# An antibody Fv against ribosomal protein bL17, one mutation at a time

The target was bL17, a protein of the large ribosomal subunit, from Buchnera aphidicola subsp. Baizongia pistaciae. The site was made mostly of loops, with neighboring pieces of helix and strand.

The target sequence was: MRHRKIGRRFNKSATHVKAMLKNMVCSLFRYEMIKTTVSKAKELRRVAEPLITCAKIDSVANRRLVFSRIRDNKIVFKLFRDLGPHFLGQFGGYTRILRCGFRSGDQAPMAYIQLINRVKNKKELVYKK

The starting Fv was: VH: QVQLQESGPGLVKPSETLSLTCTVSGFSLTDLNMHWVRQAPGKGLEWLGVIWNEGGTHYNTPFTSRLTISVDTSKNQFSLKLSSVTAADTAVYYCARLLGGGPSHWGQGTLVTVSS VL: EIVLTQSPDFQSVTPKEKVTITCRASQAISKYVHWYQQKPDQSPKLLIKHSSELLSGIPSRFSGSGSGTDFTLTINSLEAEDAATYYCQQLVSKPVTFGQGTKLEIK

Modelled complex:
Amino acid sequence: MRHRKIGRRFNKSATHVKAMLKNMVCSLFRYEMIKTTVSKAKELRRVAEPLITCAKIDSVANRRLVFSRIRDNKIVFKLFRDLGPHFLGQFGGYTRILRCGFRSGDQAPMAYIQLINRVKNKKELVYKK
Amino acid sequence: QVQLQESGPGLVKPSETLSLTCTVSGFSLTDLNMHWVRQAPGKGLEWLGVIWNEGGTHYNTPFTSRLTISVDTSKNQFSLKLSSVTAADTAVYYCARLLGGGPSHWGQGTLVTVSS
Amino acid sequence: EIVLTQSPDFQSVTPKEKVTITCRASQAISKYVHWYQQKPDQSPKLLIKHSSELLSGIPSRFSGSGSGTDFTLTINSLEAEDAATYYCQQLVSKPVTFGQGTKLEIK
Repeated sequence: MRHRKIGRRFNKSATHVKAMLKNMVCSLFRYEMIKTTVSKAKELRRVAEPLITCAKIDSVANRRLVFSRIRDNKIVFKLFRDLGPHFLGQFGGYTRILRCGFRSGDQAPMAYIQLINRVKNKKELVYKK
Repeated sequence: QVQLQESGPGLVKPSETLSLTCTVSGFSLTDLNMHWVRQAPGKGLEWLGVIWNEGGTHYNTPFTSRLTISVDTSKNQFSLKLSSVTAADTAVYYCARLLGGGPSHWGQGTLVTVSS
Repeated sequence: EIVLTQSPDFQSVTPKEKVTITCRASQAISKYVHWYQQKPDQSPKLLIKHSSELLSGIPSRFSGSGSGTDFTLTINSLEAEDAATYYCQQLVSKPVTFGQGTKLEIK
């Protein structure tokens, strides 16, 4: 097959960003609060909140969609059994971003991103670059 | 023990703005997920809208042009304003905390009559 | 919008009898129906969440079942204090919607 005619693209930055966000989404759902840069926290919110919305209806199609994005069966289970039902009646805004200073070196603005209204589990804070 | 209390004028003239306040105790409005629901006399429950953290709102479609829901965290209050009211807006108005994973909490309700 | 249709609208019931109220959703919503009781001049009171989960302090004569589109509230042995209007509710999709209500009266 001819690569040049099918318009093959190299987008290593987008592929790396997708893999990073997938891992961060899993950490957010596992630990329910993580520390990262403000810019990453905002991007993480954009990715994570639609998954919570999808988890409000437990169906084969929705489980497949969520699994295609995060590829971790334990996290998929938590989404459909706990997080989705937890946020019924709320239509977005499942996360809060709290600014917490600047990273040394490059002075990147830092934040915690957390799931709101969660009292079930205390989790160790997880820093993500 | 969560408590919700509606307050505001019981009578509003047609074409004016209905304004209500819900005073909250027993939890912090910084973890906000608060709803307004109304019930016309002898009728069913009608959802108006929701406000959550950082002031995010969603309004029921018939009310998107007339309804504003807001919060004042310093006073532990959230409020409803409904503009251009008619007799069809006569109802008991409830503020409520509606949690999917937990108990619901409702105020006692306040009757608002729209009449000349 | 997800429409919830209750049946019956009204029922007059003898004490100690079994009462069944149904709620049909216009779209599948898994088990995520809530049931409320509302007595005259009172706020709605949550009885059952997620179709079948009885809230703390609610008498065991109340039960719920169903998944998908068809849901049922059952009162196994009606007491006089159960005279009220009952609503089903969904919180799955905006707008939040309620059934039209079922009024129970004691004969």

Every structure and outcome here came from computation, and none was measured in an experiment. Residues are numbered sequentially along each chain, without an antibody numbering scheme.

At the start, both antibody chains met the target loop from Leu88 to Gly92. The heavy chain also reached target Arg45, Arg96, Ile116 and Asn117, while the light chain reached target Lys56 to Asp58 and Pro85. Each trial made one mutation in the parent sequence, meaning the best design so far, and was compared with it.

## Heavy-chain aspartate 31 to asparagine

The first trial changed aspartate 31 to asparagine in CDR-H1, and the design ranked about the same. The salt bridge to target Arg96 disappeared, as did a backbone hydrogen bond from heavy-chain Thr30 to that arginine, while contact with target Asn117 remained. Heavy-chain Glu54 formed its own salt bridge with Arg96, which may have compensated. Asp31 stayed.

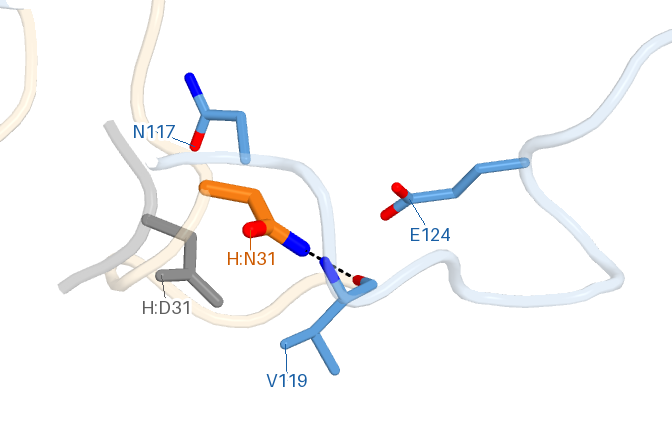
Heavy-chain aspartate 31 to asparagine, with the old side chain in gray overlaid on the new pose, the new one in orange, and target Asn117, Val119 and Glu124 in blue. Here and below, any dashes link polar atoms that lie close in one sampled model; the description keeps to bonds found in a majority of the models.

## Heavy-chain tryptophan 52 to asparagine

With tryptophan 52 changed to asparagine in CDR-H2, the Fv was predicted to bind more tightly. The tryptophan had rested against target Phe91 and Gly92. Asparagine kept the Gly92 contact and hydrogen-bonded to the Phe91 backbone. Heavy-chain Asn53 gained a hydrogen bond to the backbone of target Thr95, and heavy-chain Glu54 settled against target Gly93, though it also neared the like charge of target Glu49.

Glycine-rich loops leave their backbone accessible, so a small amide plausibly suited this one better than a bulky ring. The mutation was carried forward.

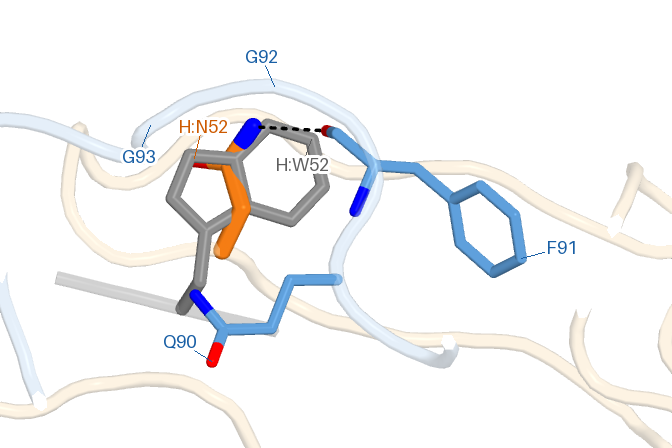
Heavy-chain tryptophan 52 to asparagine, beside target Gln90, Phe91, Gly92 and Gly93.

## Heavy-chain glycine 100 to tyrosine

In CDR-H3, glycine 100 to tyrosine ranked lower. Glycine had made a backbone-to-backbone hydrogen bond with target Leu88, whereas tyrosine only grazed Leu88 and His86. Heavy-chain Thr30 also lost hold of target Arg96, and heavy-chain Asn52 of target Gly92. The close backbone approach probably depended on glycine's small size or flexibility, and Gly100 was retained.

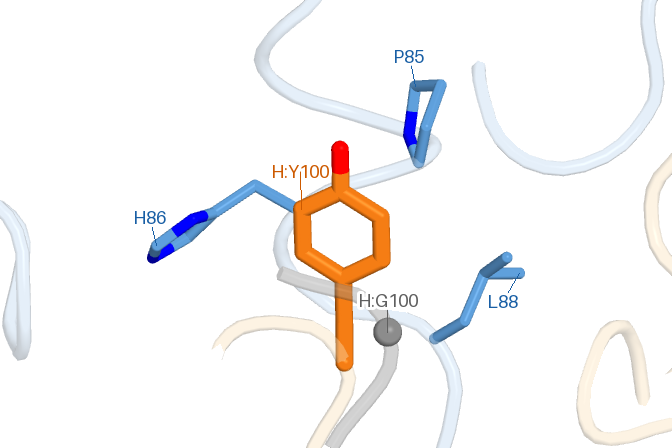
Heavy-chain glycine 100 to tyrosine, with target Pro85, His86 and Leu88.

## Light-chain serine 93 to lysine

Serine 93 to lysine, in CDR-L3, left the ranking essentially unchanged. The serine had only brushed target Phe91, and the longer lysine lay against target Ile57. That new contact apparently added little, and the parent sequence stood.

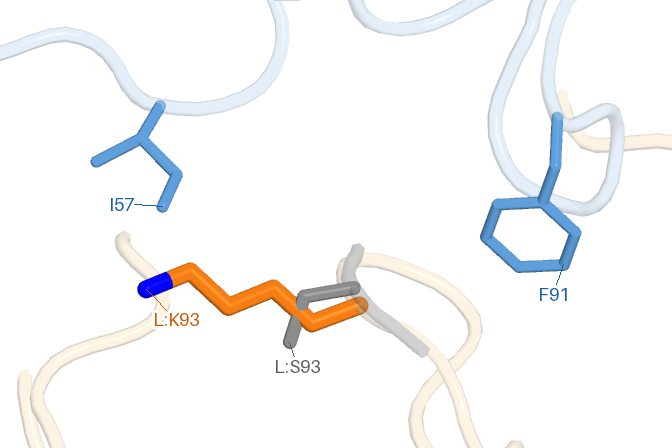
Light-chain serine 93 to lysine, with target Ile57 and Phe91.

## Heavy-chain leucine 99 to isoleucine

The next trial, leucine 99 to isoleucine in CDR-H3, came out level with the parent sequence. Faint contacts with target Leu88, Gln90 and Asn117 gave way to firmer packing against Gln90, while heavy-chain Thr30 lost its hydrogen bond to target Arg96. Gain and loss may have canceled, and the mutation was not kept.

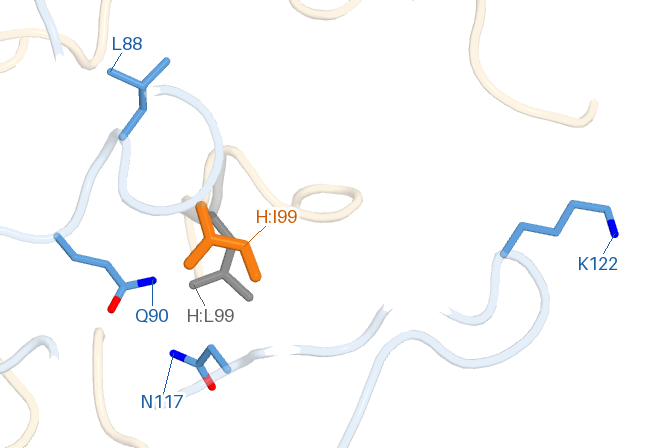
Heavy-chain leucine 99 to isoleucine, with target Leu88, Gln90, Asn117 and Lys122.

## Heavy-chain leucine 98 to serine

Changing leucine 98 to serine, also in CDR-H3, gave a design predicted to bind far more weakly. Neither side chain had much contact with the target: leucine skimmed Leu88 and Gly89, and serine Leu88 and Asn117. However, heavy-chain Gly100 lost its backbone hydrogen bond with target Leu88, even as heavy-chain Asn53 gained a bond to the backbone of target Gly93. The leucine may have supported the shape of CDR-H3, and it stayed.

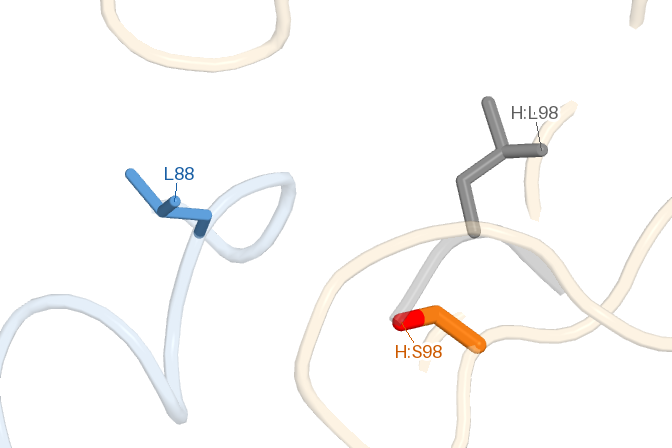
Heavy-chain leucine 98 to serine, near target Leu88.

## Heavy-chain histidine 35 to leucine

Histidine 35 to leucine, in CDR-H1, ranked lower than the parent sequence. Histidine had sat against target Gly89 and hydrogen-bonded to its backbone. Leucine, whose side chain cannot make such a bond, found no stable contact, and the pose shifted.

Heavy-chain Asn33, Leu98 and Leu99 picked up contacts with target Gln90, Gly89 and Asn117, respectively, but heavy-chain Thr30 and Asn52 lost their hydrogen bonds to target Arg96 and Phe91. The histidine seemed to help position the antibody on the loop, and it was retained.

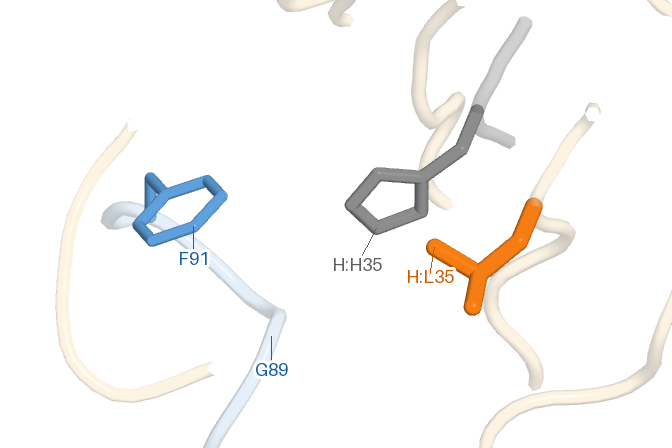
Heavy-chain histidine 35 to leucine, with target Gly89 and Phe91.

## Light-chain leucine 91 to isoleucine

In CDR-L3, leucine 91 to isoleucine ranked higher. Both residues nestled against target Leu88 and Gly89 and shared a backbone-to-backbone hydrogen bond with Gly89. The visible gain lay elsewhere, where heavy-chain Leu99 closed against target Gln90. Branching nearer the backbone may have adjusted the fit, although the local contacts did not explain the result. Ile91 entered the parent sequence.

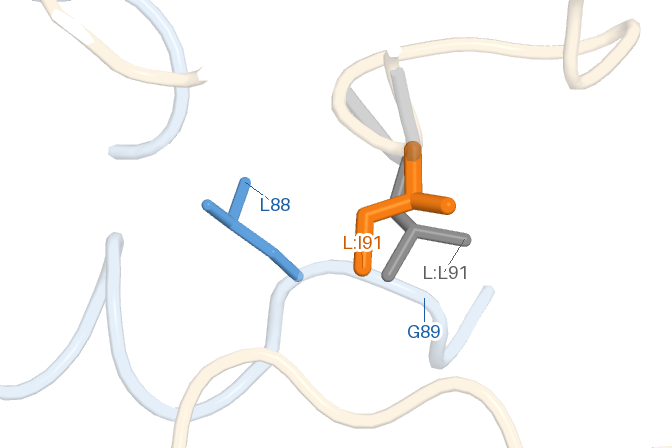
Light-chain leucine 91 to isoleucine, beside target Leu88 and Gly89.

## Heavy-chain glycine 101 to histidine

Glycine 101 to histidine, in CDR-H3, made no clear difference to the ranking. Glycine had bonded backbone to backbone with target His86. Histidine also hydrogen-bonded to that backbone, and it leaned on target His86 and Asn117. There was evidently room for a ring but no net benefit, so Gly101 remained.

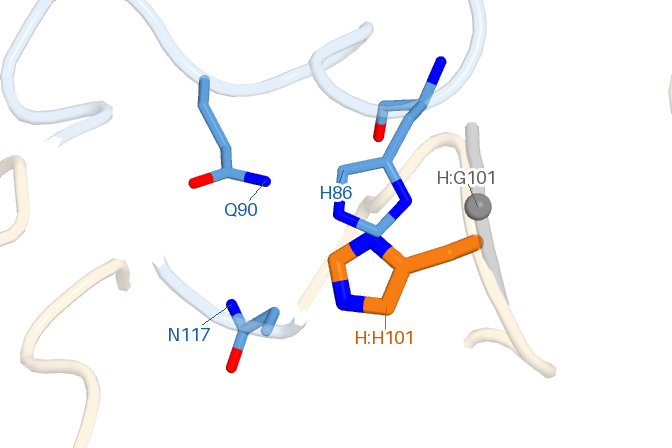
Heavy-chain glycine 101 to histidine, with target His86, Gln90 and Asn117.

## Light-chain isoleucine 91 to glutamine

Back in CDR-L3, the variant with isoleucine 91 changed to glutamine was predicted to bind much more weakly. Glutamine preserved the contacts with target Leu88 and Gly89 and even added a hydrogen bond to the Leu88 backbone, while heavy-chain Leu99 lost its packing against target Gln90. Burying an amide means stripping away its water, and that may have cost more than the new bond repaid. Ile91 was kept.

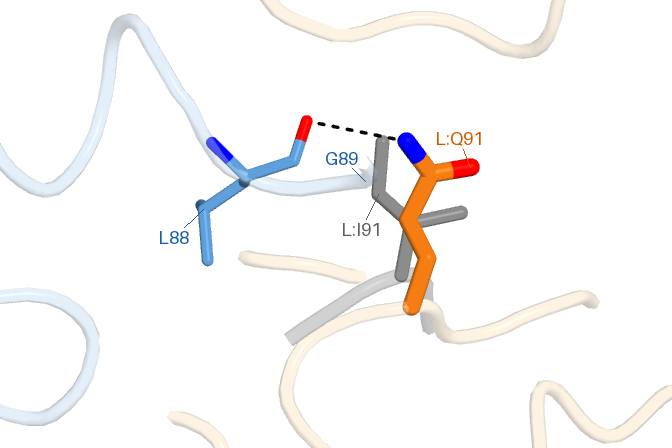
Light-chain isoleucine 91 to glutamine, beside target Leu88 and Gly89.

## Heavy-chain asparagine 53 to valine

The design ranked lower when CDR-H2 asparagine 53 was changed to valine. Asparagine had lain against target Gly93 and Ile116, but valine made no lasting contact. Heavy-chain Glu54 lost its salt bridge with target Arg45, though it also escaped target Glu49.

Elsewhere, heavy-chain Asp31 gained a salt bridge with target Arg96 and switched to using its backbone to bond target Asn117, and heavy-chain Val50 met target Phe91. These gains apparently fell short of the losses, and Asn53 stayed.

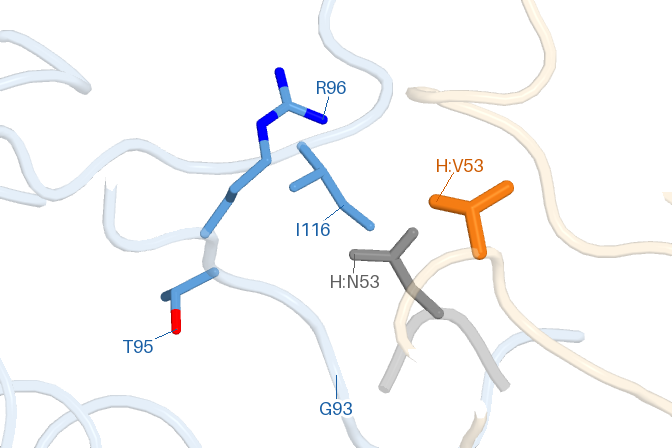
Heavy-chain asparagine 53 to valine, with target Gly93, Thr95, Arg96 and Ile116.

## Light-chain valine 92 to phenylalanine

Valine 92 to phenylalanine, in CDR-L3, ranked far lower. Valine had fitted against target Ile57 and Leu88. The mutant could not be placed reliably on the target, so its contacts were unknown. The ring may have been too large for that hydrophobic spot, and the mutation was dropped.

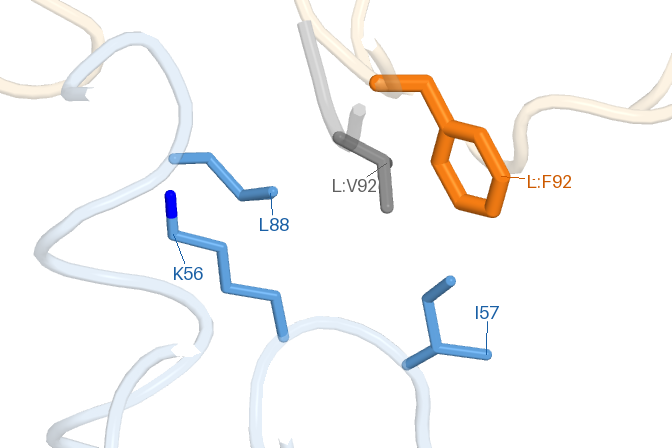
Light-chain valine 92 to phenylalanine, with target Lys56, Ile57 and Leu88.

## Light-chain tyrosine 32 to alanine

With tyrosine 32 changed to alanine in CDR-L1, the Fv was predicted to bind more tightly. Tyrosine had covered target Pro85 and Leu88, whereas alanine scarcely reached Leu88. Heavy-chain His58 also lost a hydrogen bond to the backbone of target Phe91. These losses did not explain the improvement, though the ring may have crowded the interface. Ala32 joined the parent sequence.

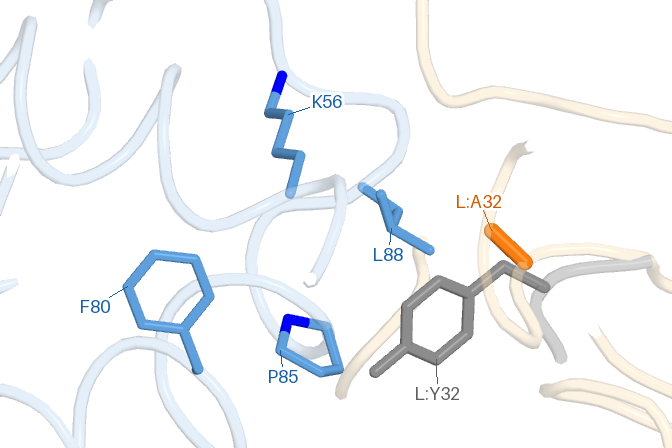
Light-chain tyrosine 32 to alanine, with target Lys56, Phe80, Pro85 and Leu88.

## Light-chain serine 30 to proline

Serine 30 to proline, also in CDR-L1, ranked much lower. Serine had lightly touched target Lys56, Ile57 and Asp58, and proline grazed only Lys56. Across the interface, heavy-chain Asp31 traded its hydrogen bond to target Asn117 for a salt bridge with Arg96. Heavy-chain Asn33 and His35 gained contacts with target Gln90 and Phe91, while heavy-chain Asn53 and Glu54 lost theirs with target Ile116 and Gly93.

Proline restricts the backbone, so it may have reshaped CDR-L1 and altered how the whole Fv sat. Ser30 was retained.

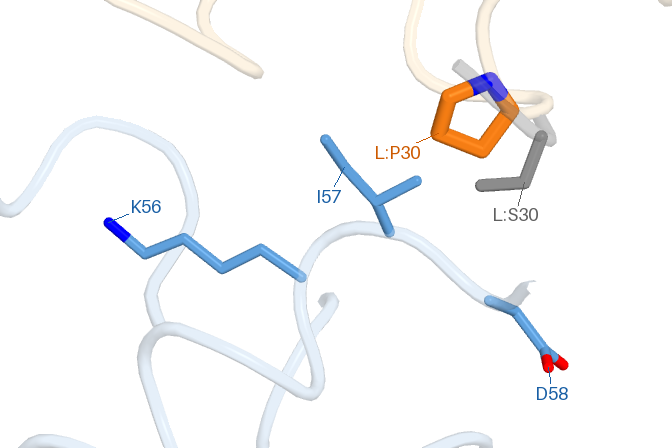
Light-chain serine 30 to proline, with target Lys56, Ile57 and Asp58.

## The final design and what the target wanted

The best design combined heavy-chain tryptophan 52 to asparagine, light-chain leucine 91 to isoleucine and light-chain tyrosine 32 to alanine. It ranked far higher than the start, and its interface was predicted with confidence.

Its sequence was: VH: QVQLQESGPGLVKPSETLSLTCTVSGFSLTDLNMHWVRQAPGKGLEWLGVINNEGGTHYNTPFTSRLTISVDTSKNQFSLKLSSVTAADTAVYYCARLLGGGPSHWGQGTLVTVSS VL: EIVLTQSPDFQSVTPKEKVTITCRASQAISKAVHWYQQKPDQSPKLLIKHSSELLSGIPSRFSGSGSGTDFTLTINSLEAEDAATYYCQQIVSKPVTFGQGTKLEIK

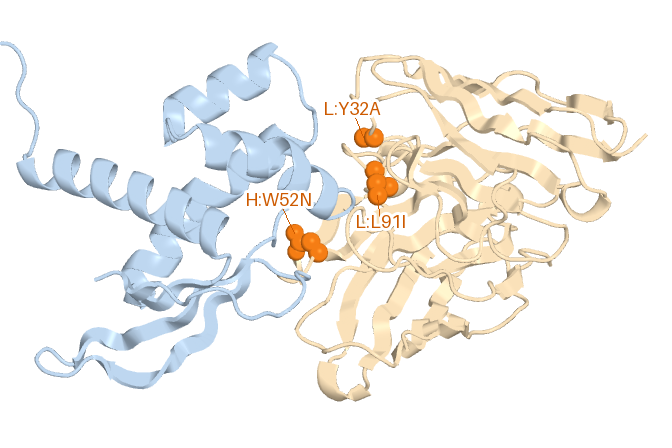
The whole final complex, with the target in pale blue, the binder in pale orange and the side chains that differ from the start as orange spheres.

The predictions favored a binder that hydrogen-bonded to the target backbone from His86 to Phe91. Heavy-chain His35 and Asn52 did this with polar side chains, while heavy-chain Gly100 and Gly101 and light-chain Ile91 used their own backbones. Around those bonds, the favored design placed compact hydrophobic side chains at light-chain 91 and 92, against target Leu88, Gly89 and Ile57. It also had a small residue at light-chain 32, asparagine at heavy-chain 53 beside target Gly93 and Ile116, and leucine at heavy-chain 98, probably as loop support.

The predictions argued against aromatic bulk at heavy-chain 52 and 100 or light-chain 32 and 92, and against proline at light-chain 30. They also disfavored the polar replacements tried at heavy-chain 98 and light-chain 91, and the aliphatic ones at heavy-chain 35 and 53. Heavy-chain 31, 99 and 101 and light-chain 93 tolerated the mutations tried without benefiting. On this target, added contact alone was a poor guide to tighter predicted binding, and each side chain's size and polarity had to suit its position.